The target is the ferredoxin subunit of a nitrite reductase and ring-hydroxylating dioxygenase from Thermaceae, and the binder is a helical minibinder of 94 residues.

Target sequence: MWTPVARLSEFREGRLVVRRPEHKRPILLLHTGEEVFALEDLCTHDDGPLHEGEVEEGAIVCPRHGARFDLRTGRGTLPAPRPVKVFPVRVEGEVVYLDL

Starting binder sequence: GLPEKIRELIRLLDAVAANLPTTAAELDRQQEPIGETLQDAIDEAPPEQKRRLKKLRDPLGDYVTVTRRLIRKGDREKIEEQRSRIRAARRALQ

Computed backbone of the complex, before any changes:
């Protein structure tokens, strides 16, 4: 179900964390130029947040142990044991929608 | 089953030790199946062996993080030094 979760004006430095009642973990939104990505704000290695990490080469990098999570697929690198959940995104006008 | 996953991990680690990566693309092609196979093995293992296998995550993650940094710097001599991390992980599977 496509749900409005944010407006583009809410992003700061290309990122925004939103919380949804449908999910236990916050969702990290990343605006990388002309595209918005959405993934769980959770490193699967240590259960800490991803939102403080750097975006590098199409991935968010966990700041604690360097696991990288691909922004399109959620696939993680070692030491992360599992991918993070990613959400389909649509941007219509100023509104960001996720398929929840 | 678990024995097949362990044999596959050993093969993957041996392949890395034989040809350490010099690009980020090579590193990721090598580490992705290791991570997937390790997690599959952990998922299939009984509790005692599961704990032993989980202990491999951090040293292999350290290998990936350090090697990626060295690739960025172009420090091939220090990349070669990372082979010992791979060999240690392989020994832990035996």
């Amino acid at each position: 179900m496509w749900t409005p979760v944010a407006r583009l004006s809410e992003f700061r430095e290309g990122r925004l964390v939103v919380r949804r009642p449908e999910h236990k973990r916050p969702i990290l939104l990343l605006h990388t130029g002309e595209e918005v990505f959405a993934l769980e704000d959770l490193c699967t290695h240590d259960d800490g947040p991803l939102h403080e990490g750097e975006v590098e080469e199409g991935a968010i990098v966990c700041p604690r142990h360097g696991a990288r999570f691909d922004l399109r697929t959620g696939r993680g690198t070692l030491p992360a044991p599992r991918p993070v959940k990613v959400f389909p995104v649509r941007v219509e006008g100023e509104v960001v929608y996720l398929d929840l | 089953g678990l024995p097949e996953k362990i044999r596959e991990l050993i093969r993957l680690l041996d392949a890395v030790a034989a040809n350490l990566p010099t690009t980020a693309a090579e590193l990721d092609r090598q580490q992705e199946p290791i991570g997937e196979t390790l997690q599959d093995a952990i998922d299939e293992a009984p509790p005692e062996q599961k704990r032993r296998l989980k202990k491999l995550r951090d040293p292999l993650g350290d290998y990936v993080t350090v090697t990626r940094r060295l690739i960025r710097k172009g420090d091939r001599e220090k990349i070669e030094e990372q082979r010992s991390r791979i060999r240690a992980a392989r020994r832990a599977l035996q």

The site consists mostly of loops, which carry target residues His45, Glu57, His65, Arg75, Thr77, Leu78, Pro79, Pro81 and Arg82, while strands contribute Glu56, Gly66 and Arg68. The binder meets this surface with helices 2 and 3.

All structures, and all judgements of whether a mutation strengthens, weakens or preserves binding, are computed rather than measured. Each candidate is made from, and compared with, the reference: the best design so far, initially the starting binder.

## Candidate 1: E36M

E36M replaces binder Glu36, a helix 2 residue with no persistent target contact. When introduced into this binder, it has essentially no effect on predicted binding and is not retained. Methionine finds no steady partner either, suggesting that the position contributes little to the interface.

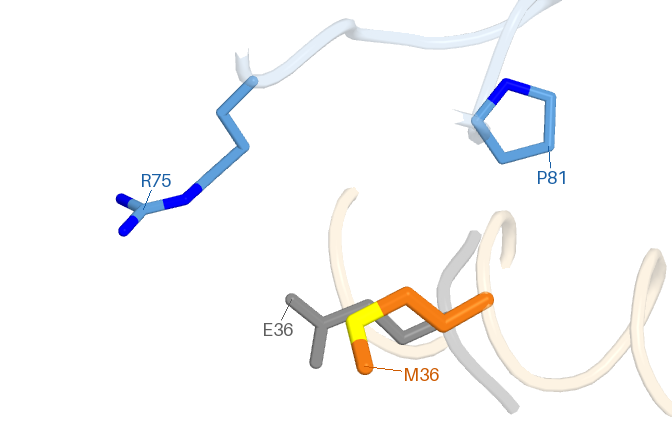
E36M with target Arg75 and Pro81; in the close-ups, the old side chain is gray, the new one orange and target residues blue. Each close-up shows one of several predicted models, with close polar atoms joined by dashes; the text follows the consensus of the predictions, so the two can differ.

## Candidate 2: R57Y

R57Y alters binder Arg57, which extends from helix 3 to rest against target Pro81. With this mutation, predicted affinity stays about where it was, and the reference is unchanged. The tyrosine lies against target Leu78, Pro79 and Pro81, so its broad ring probably substitutes for the long arginine side chain on this nonpolar loop.

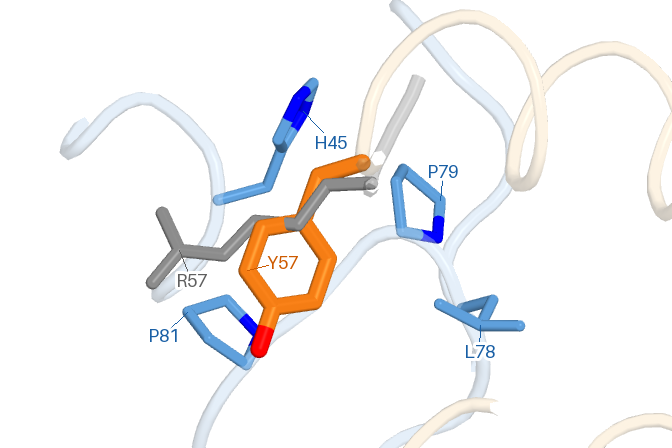
R57Y with target His45, Leu78, Pro79 and Pro81.

## Candidate 3: I34A

I34A shortens binder Ile34 in helix 2, which only grazes target Leu78. The mutant is classed as affinity-reducing in the prediction and is set aside. It yields no reliable bound structure. So slight a contact hardly explains the loss, and isoleucine may instead support the binder's own helical packing.

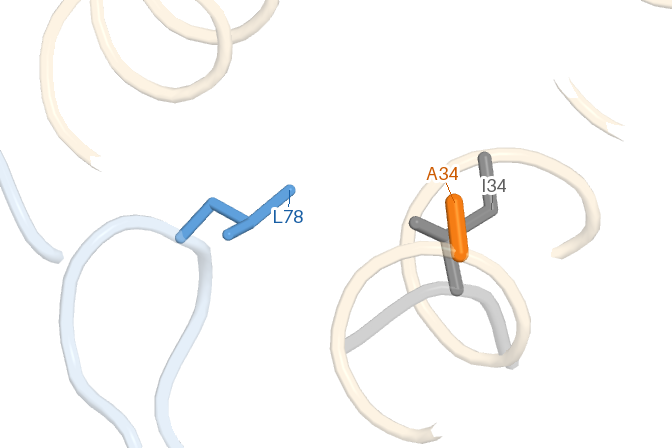
I34A with target Leu78.

## Candidate 4: L60Y

L60Y enlarges binder Leu60 in helix 3, which sits against target Leu78. Following this mutation, predicted binding is greatly reduced, and leucine stays. The candidate cannot be placed on the target with confidence, possibly because a rigid, hydroxyl-bearing ring does not fit the space that leucine occupies.

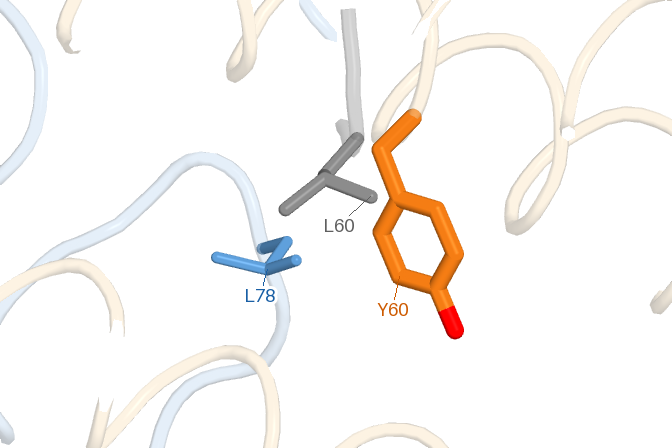
L60Y with target Leu78.

## Candidate 5: D58N

D58N removes the charge of binder Asp58, a helix 3 residue hydrogen-bonded to target His45. Its introduction leaves computed binding much the same, and it is not adopted. Asparagine preserves the hydrogen bond, which suggests that a short polar partner for the histidine matters more than a negative charge.

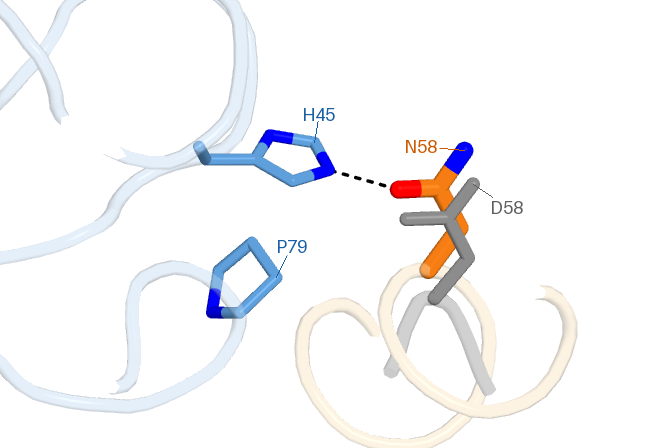
D58N with target His45 and Pro79.

## Candidate 6: Q31H

Q31H replaces binder Gln31 in helix 2, which lies against target Thr77 and hydrogen-bonds to the backbone of target Leu78. With histidine, predicted affinity falls sharply, so glutamine is kept. No dependable complex emerges. The shorter, stiffer histidine probably cannot reproduce the geometry with which the amide reaches the backbone.

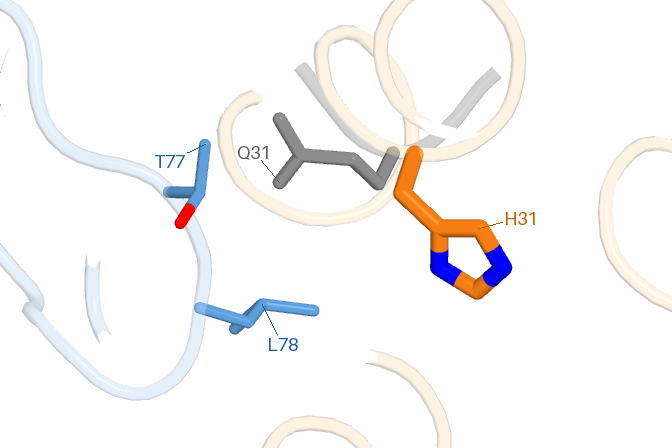
Q31H with target Thr77 and Leu78.

## Candidate 7: R68I

R68I changes the binder's Arg68, in helix 3, which presses against the target's own Arg68 despite their like charges. The mutant is predicted to be roughly affinity-neutral and is not carried forward. Isoleucine scarcely reaches the target arginine, while binder Asp28 gains a salt bridge to target Arg75. Better electrostatics may be offset by lost packing.

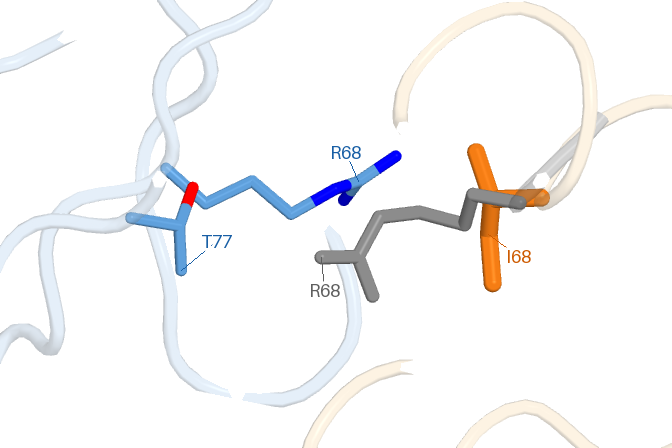
Binder mutation R68I with target Arg68 and Thr77.

## Candidate 8: D28K

D28K reverses the charge of binder Asp28 in helix 2, which brushes target Thr77. Following the reversal, predicted binding is much weaker, and the candidate is discarded. Its bound arrangement is uncertain, but repulsion is a plausible cause, since target Arg75 comes within reach of this position in the preceding candidate.

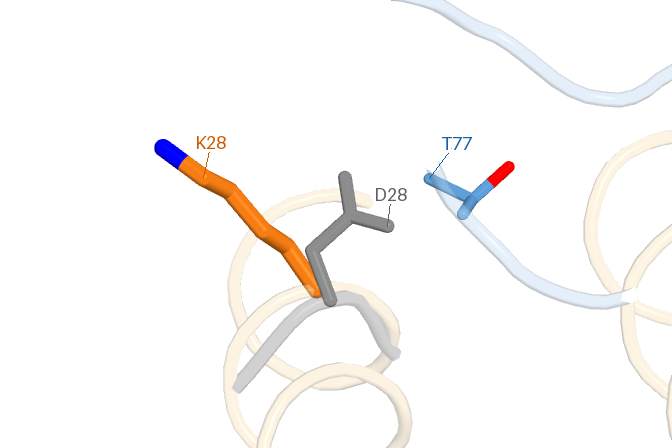
D28K laid onto the pose of the reference, with target Thr77.

## Candidate 9: T65N

T65N replaces binder Thr65 in helix 3, which hydrogen-bonds to the backbone of target His65. When introduced, it improves predicted binding, and this candidate becomes the reference. Asparagine keeps the bond and also settles against target Gly66. On helix 2, binder Gln39 now contacts target Arg82, and binder Asp43 forms a salt bridge with the same arginine. The gain may therefore combine a closer local fit with a small adjustment across the interface.

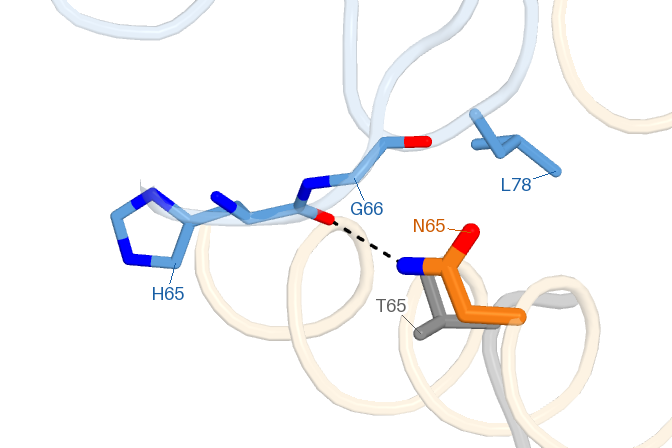
T65N with target His65, Gly66 and Leu78.

## Candidate 10: P59D

P59D replaces binder Pro59, which lies in helix 3 without lasting target contact. With this mutation, predicted affinity rises, and the reference becomes T65N+P59D. Aspartate makes no steady contact either, and binder Leu60 loses its packing against target Leu78, so the contacts do not explain the gain. Proline lacks the backbone amide hydrogen used in helical bonding, and its removal may stabilize helix 3.

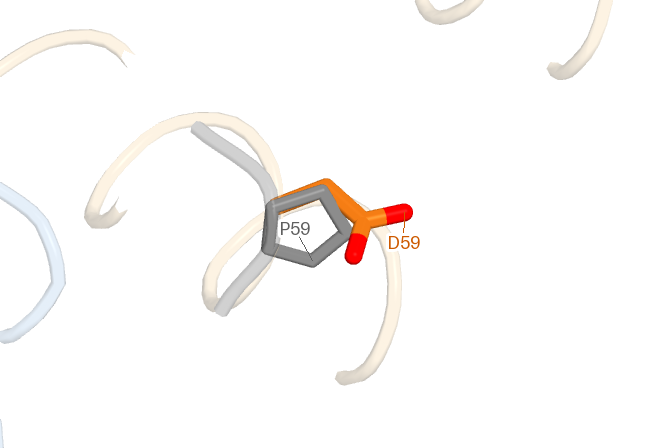
P59D, with no target residue near enough to be drawn.

## Candidate 11: D43Q

D43Q neutralizes binder Asp43, the helix 2 residue now paired with target Arg82. The mutant is computed to be affinity-reducing, and aspartate remains. Glutamine has no persistent target contact, which points to the missing salt bridge as the likely cost.

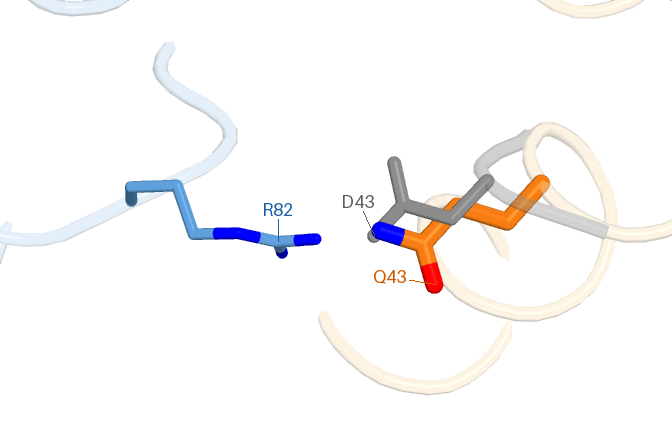
D43Q with target Arg82.

## Candidate 12: I34G

I34G removes the side chain of binder Ile34, still in marginal contact with target Leu78. Following this mutation, predicted binding is severely reduced, and the reference stands. Glycine has no steady target contact, and binder Gln39 loses its packing against target Arg82. Together with I34A, this suggests that nonpolar bulk here holds helix 2 in place, with the flexibility of glycine perhaps adding to the damage.

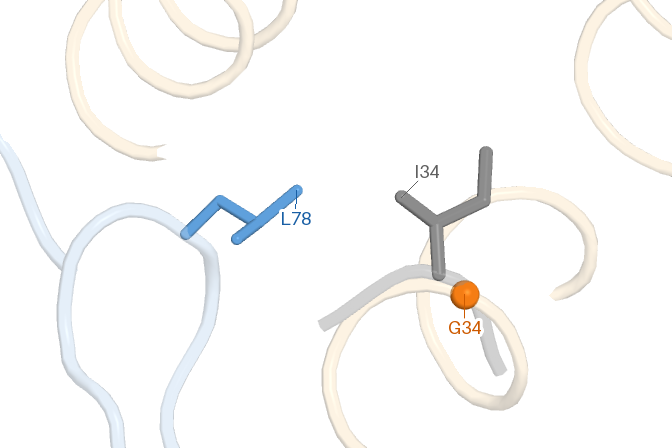
I34G with target Leu78.

## Candidate 13: D58H

D58H puts a ring in place of binder Asp58, the hydrogen-bond partner of target His45. When introduced, it impairs modelled binding and is not kept. The new histidine loses that bond and only skims target His65. Because asparagine is tolerated, shape is a likelier cause than loss of charge.

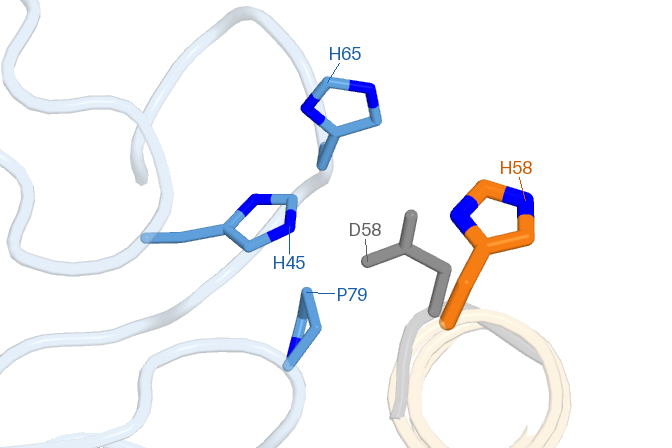
D58H with target His45, His65 and Pro79.

## Candidate 14: Q39V

Q39V shortens binder Gln39 in helix 2, which rests on target Pro81 and Arg82. With valine, expected affinity holds about level, and the reference is unchanged. Both contacts persist, while binder Glu32 gains packing against target Arg75, and binder Arg57 against target Pro81. The position appears to supply surface fit, for which the amide is dispensable.

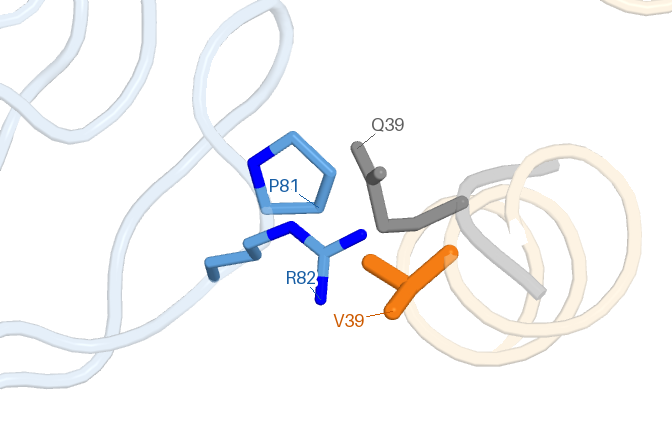
Q39V with target Pro81 and Arg82.

## Candidate 15: R57A

R57A truncates binder Arg57, which in the current reference lies against target Pro79 and hydrogen-bonds to its backbone. The prediction classes the mutant as strongly affinity-reducing, so arginine stays. Alanine makes only glancing contact with target Leu78 and Pro79. Unlike arginine or tyrosine, it is probably too small to cover this loop.

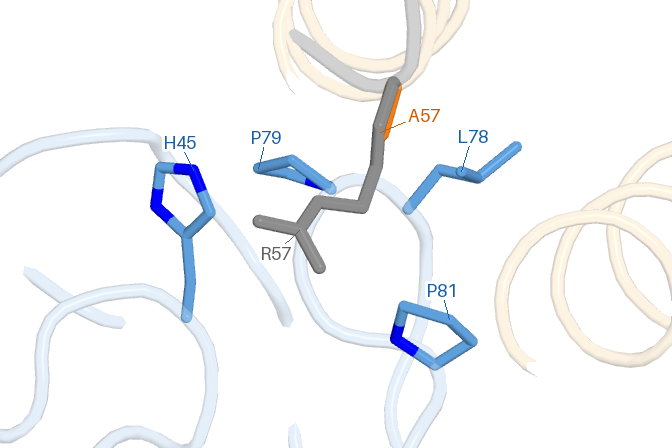
R57A with target His45, Leu78, Pro79 and Pro81.

## Candidate 16: R57H

R57H exchanges the same binder arginine, with its packing and hydrogen bond at target Pro79, for a compact ring. Following the exchange, computed binding is far weaker, and the candidate is dropped. No trustworthy bound structure results. Tyrosine is tolerated, albeit in the starting binder, so histidine may lack the reach and nonpolar surface required.

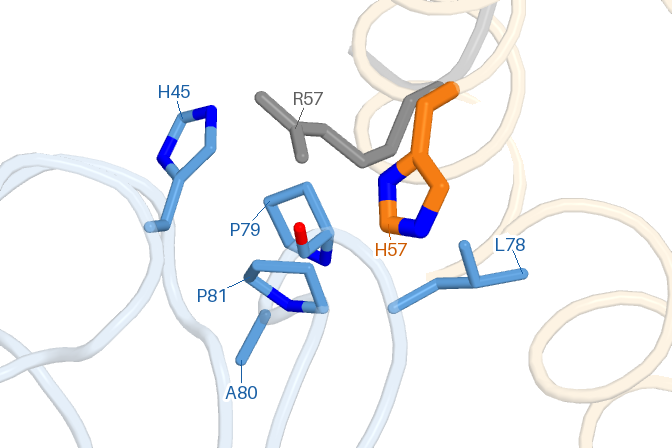
R57H with target His45, Leu78, Pro79, Ala80 and Pro81.

## Candidate 17: Q39Y

Q39Y places an aromatic ring where binder Gln39 meets target Pro81 and Arg82. Its introduction greatly impairs predicted binding, and glutamine is retained. Tyrosine touches both residues, but the salt bridge from binder Asp43 to target Arg82 disappears. As the smaller valine is accepted, excess bulk probably disturbs this neighbouring charge pair.

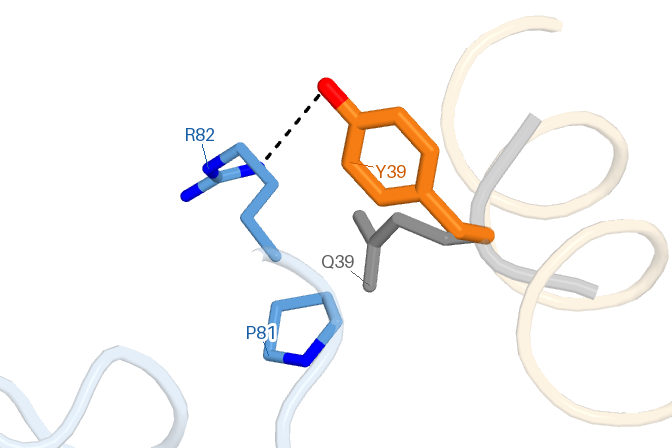
Q39Y with target Pro81 and Arg82.

## Candidate 18: V64K

V64K replaces binder Val64, a nonpolar helix 3 contact for target Leu78. With lysine, predicted affinity falls steeply, and valine stays. Lysine lies along target Thr77 and Leu78 and hydrogen-bonds to the backbone of target Gly66, while binder Asn65 loses its packing on that glycine. The new contacts probably fail to repay the cost of crowding a long, charged side chain into a nonpolar spot.

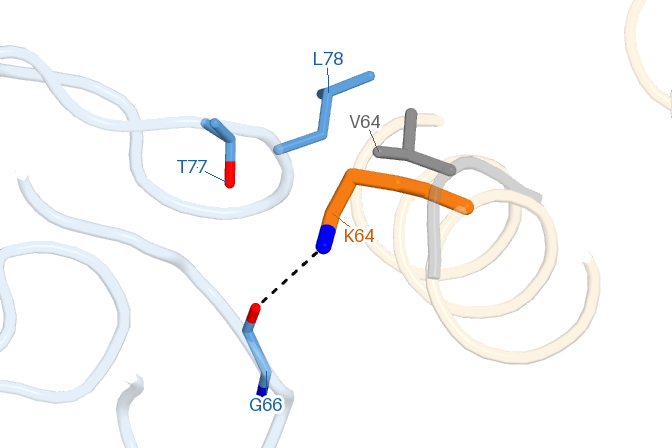
V64K with target Gly66, Thr77 and Leu78.

## Candidate 19: G35V

G35V adds a branched side chain at binder Gly35, where helix 2 lightly touches target Leu78 and Pro81. The mutant is predicted to be strongly affinity-reducing and is not adopted. Valine presses on target Leu78 and binder Glu32 gains packing against target Arg75, but binder Gln39 and Asp43 both lose their hold on target Arg82. Glycine may permit a close approach of the helix that valine obstructs.

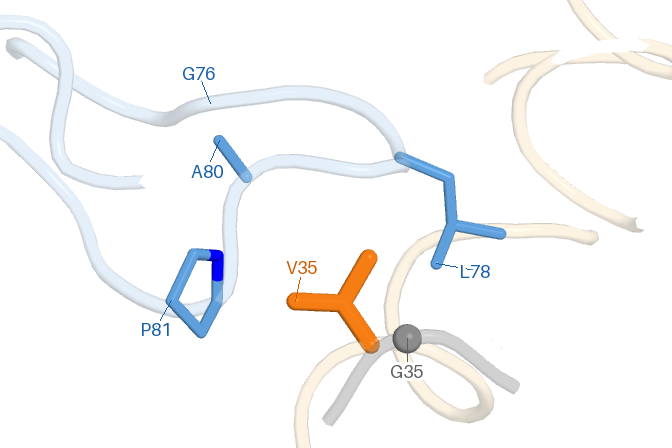
G35V with target Gly76, Leu78, Ala80 and Pro81.

## The resulting design

The best design overall is candidate 10, T65N+P59D, which is predicted to bind far better than the starting binder and has a confidently modelled interface.

Final binder sequence: GLPEKIRELIRLLDAVAANLPTTAAELDRQQEPIGETLQDAIDEAPPEQKRRLKKLRDDLGDYVNVTRRLIRKGDREKIEEQRSRIRAARRALQ

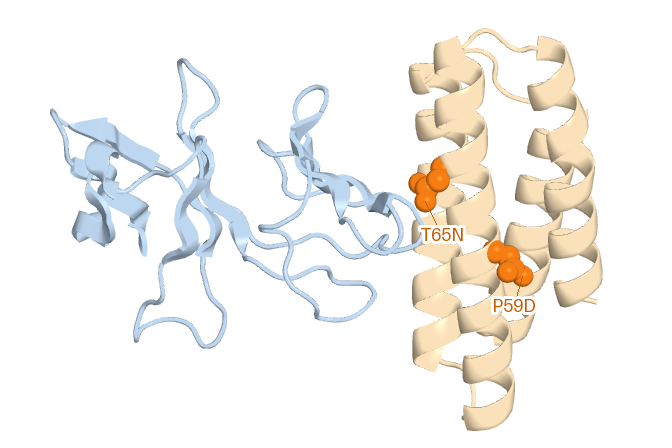
The whole final complex, with the target pale blue, the binder pale orange and the side chains changed by T65N+P59D as orange spheres.

## What the target favors

The predictions favor two helices fitted closely around the target loop from Thr77 to Arg82, with polar side chains reaching exposed backbone. Binder Gln31, Arg57 and Asn65 hydrogen-bond to the backbones of target Leu78, Pro79 and His65, respectively, and binder Val64 gives target Leu78 a small nonpolar partner. Within the binder, position 65 prefers asparagine to threonine, position 57 a far-reaching side chain (arginine or, in the starting design, tyrosine), and position 39 a moderate one such as glutamine or valine. Position 58 accepts aspartate or asparagine opposite target His45.

Acidic residues on helix 2 suit the target's arginines. In the final model, binder Glu32 pairs with target Arg75, and binder Asp40 and Asp43 with target Arg82, although of these only Asp43 is probed by mutation. On helix 3, binder Arg72 forms a likewise untested salt bridge with target Glu56.

Binder positions with little target contact also matter: the predictions favor isoleucine at 34, glycine at 35, leucine at 60 and aspartate over proline at 59. They disfavor added bulk at 35, 39 or 60, truncation at 34 or 57, histidine at 31, 57 or 58, lysine at 28 or 64, and loss of the acid at 43.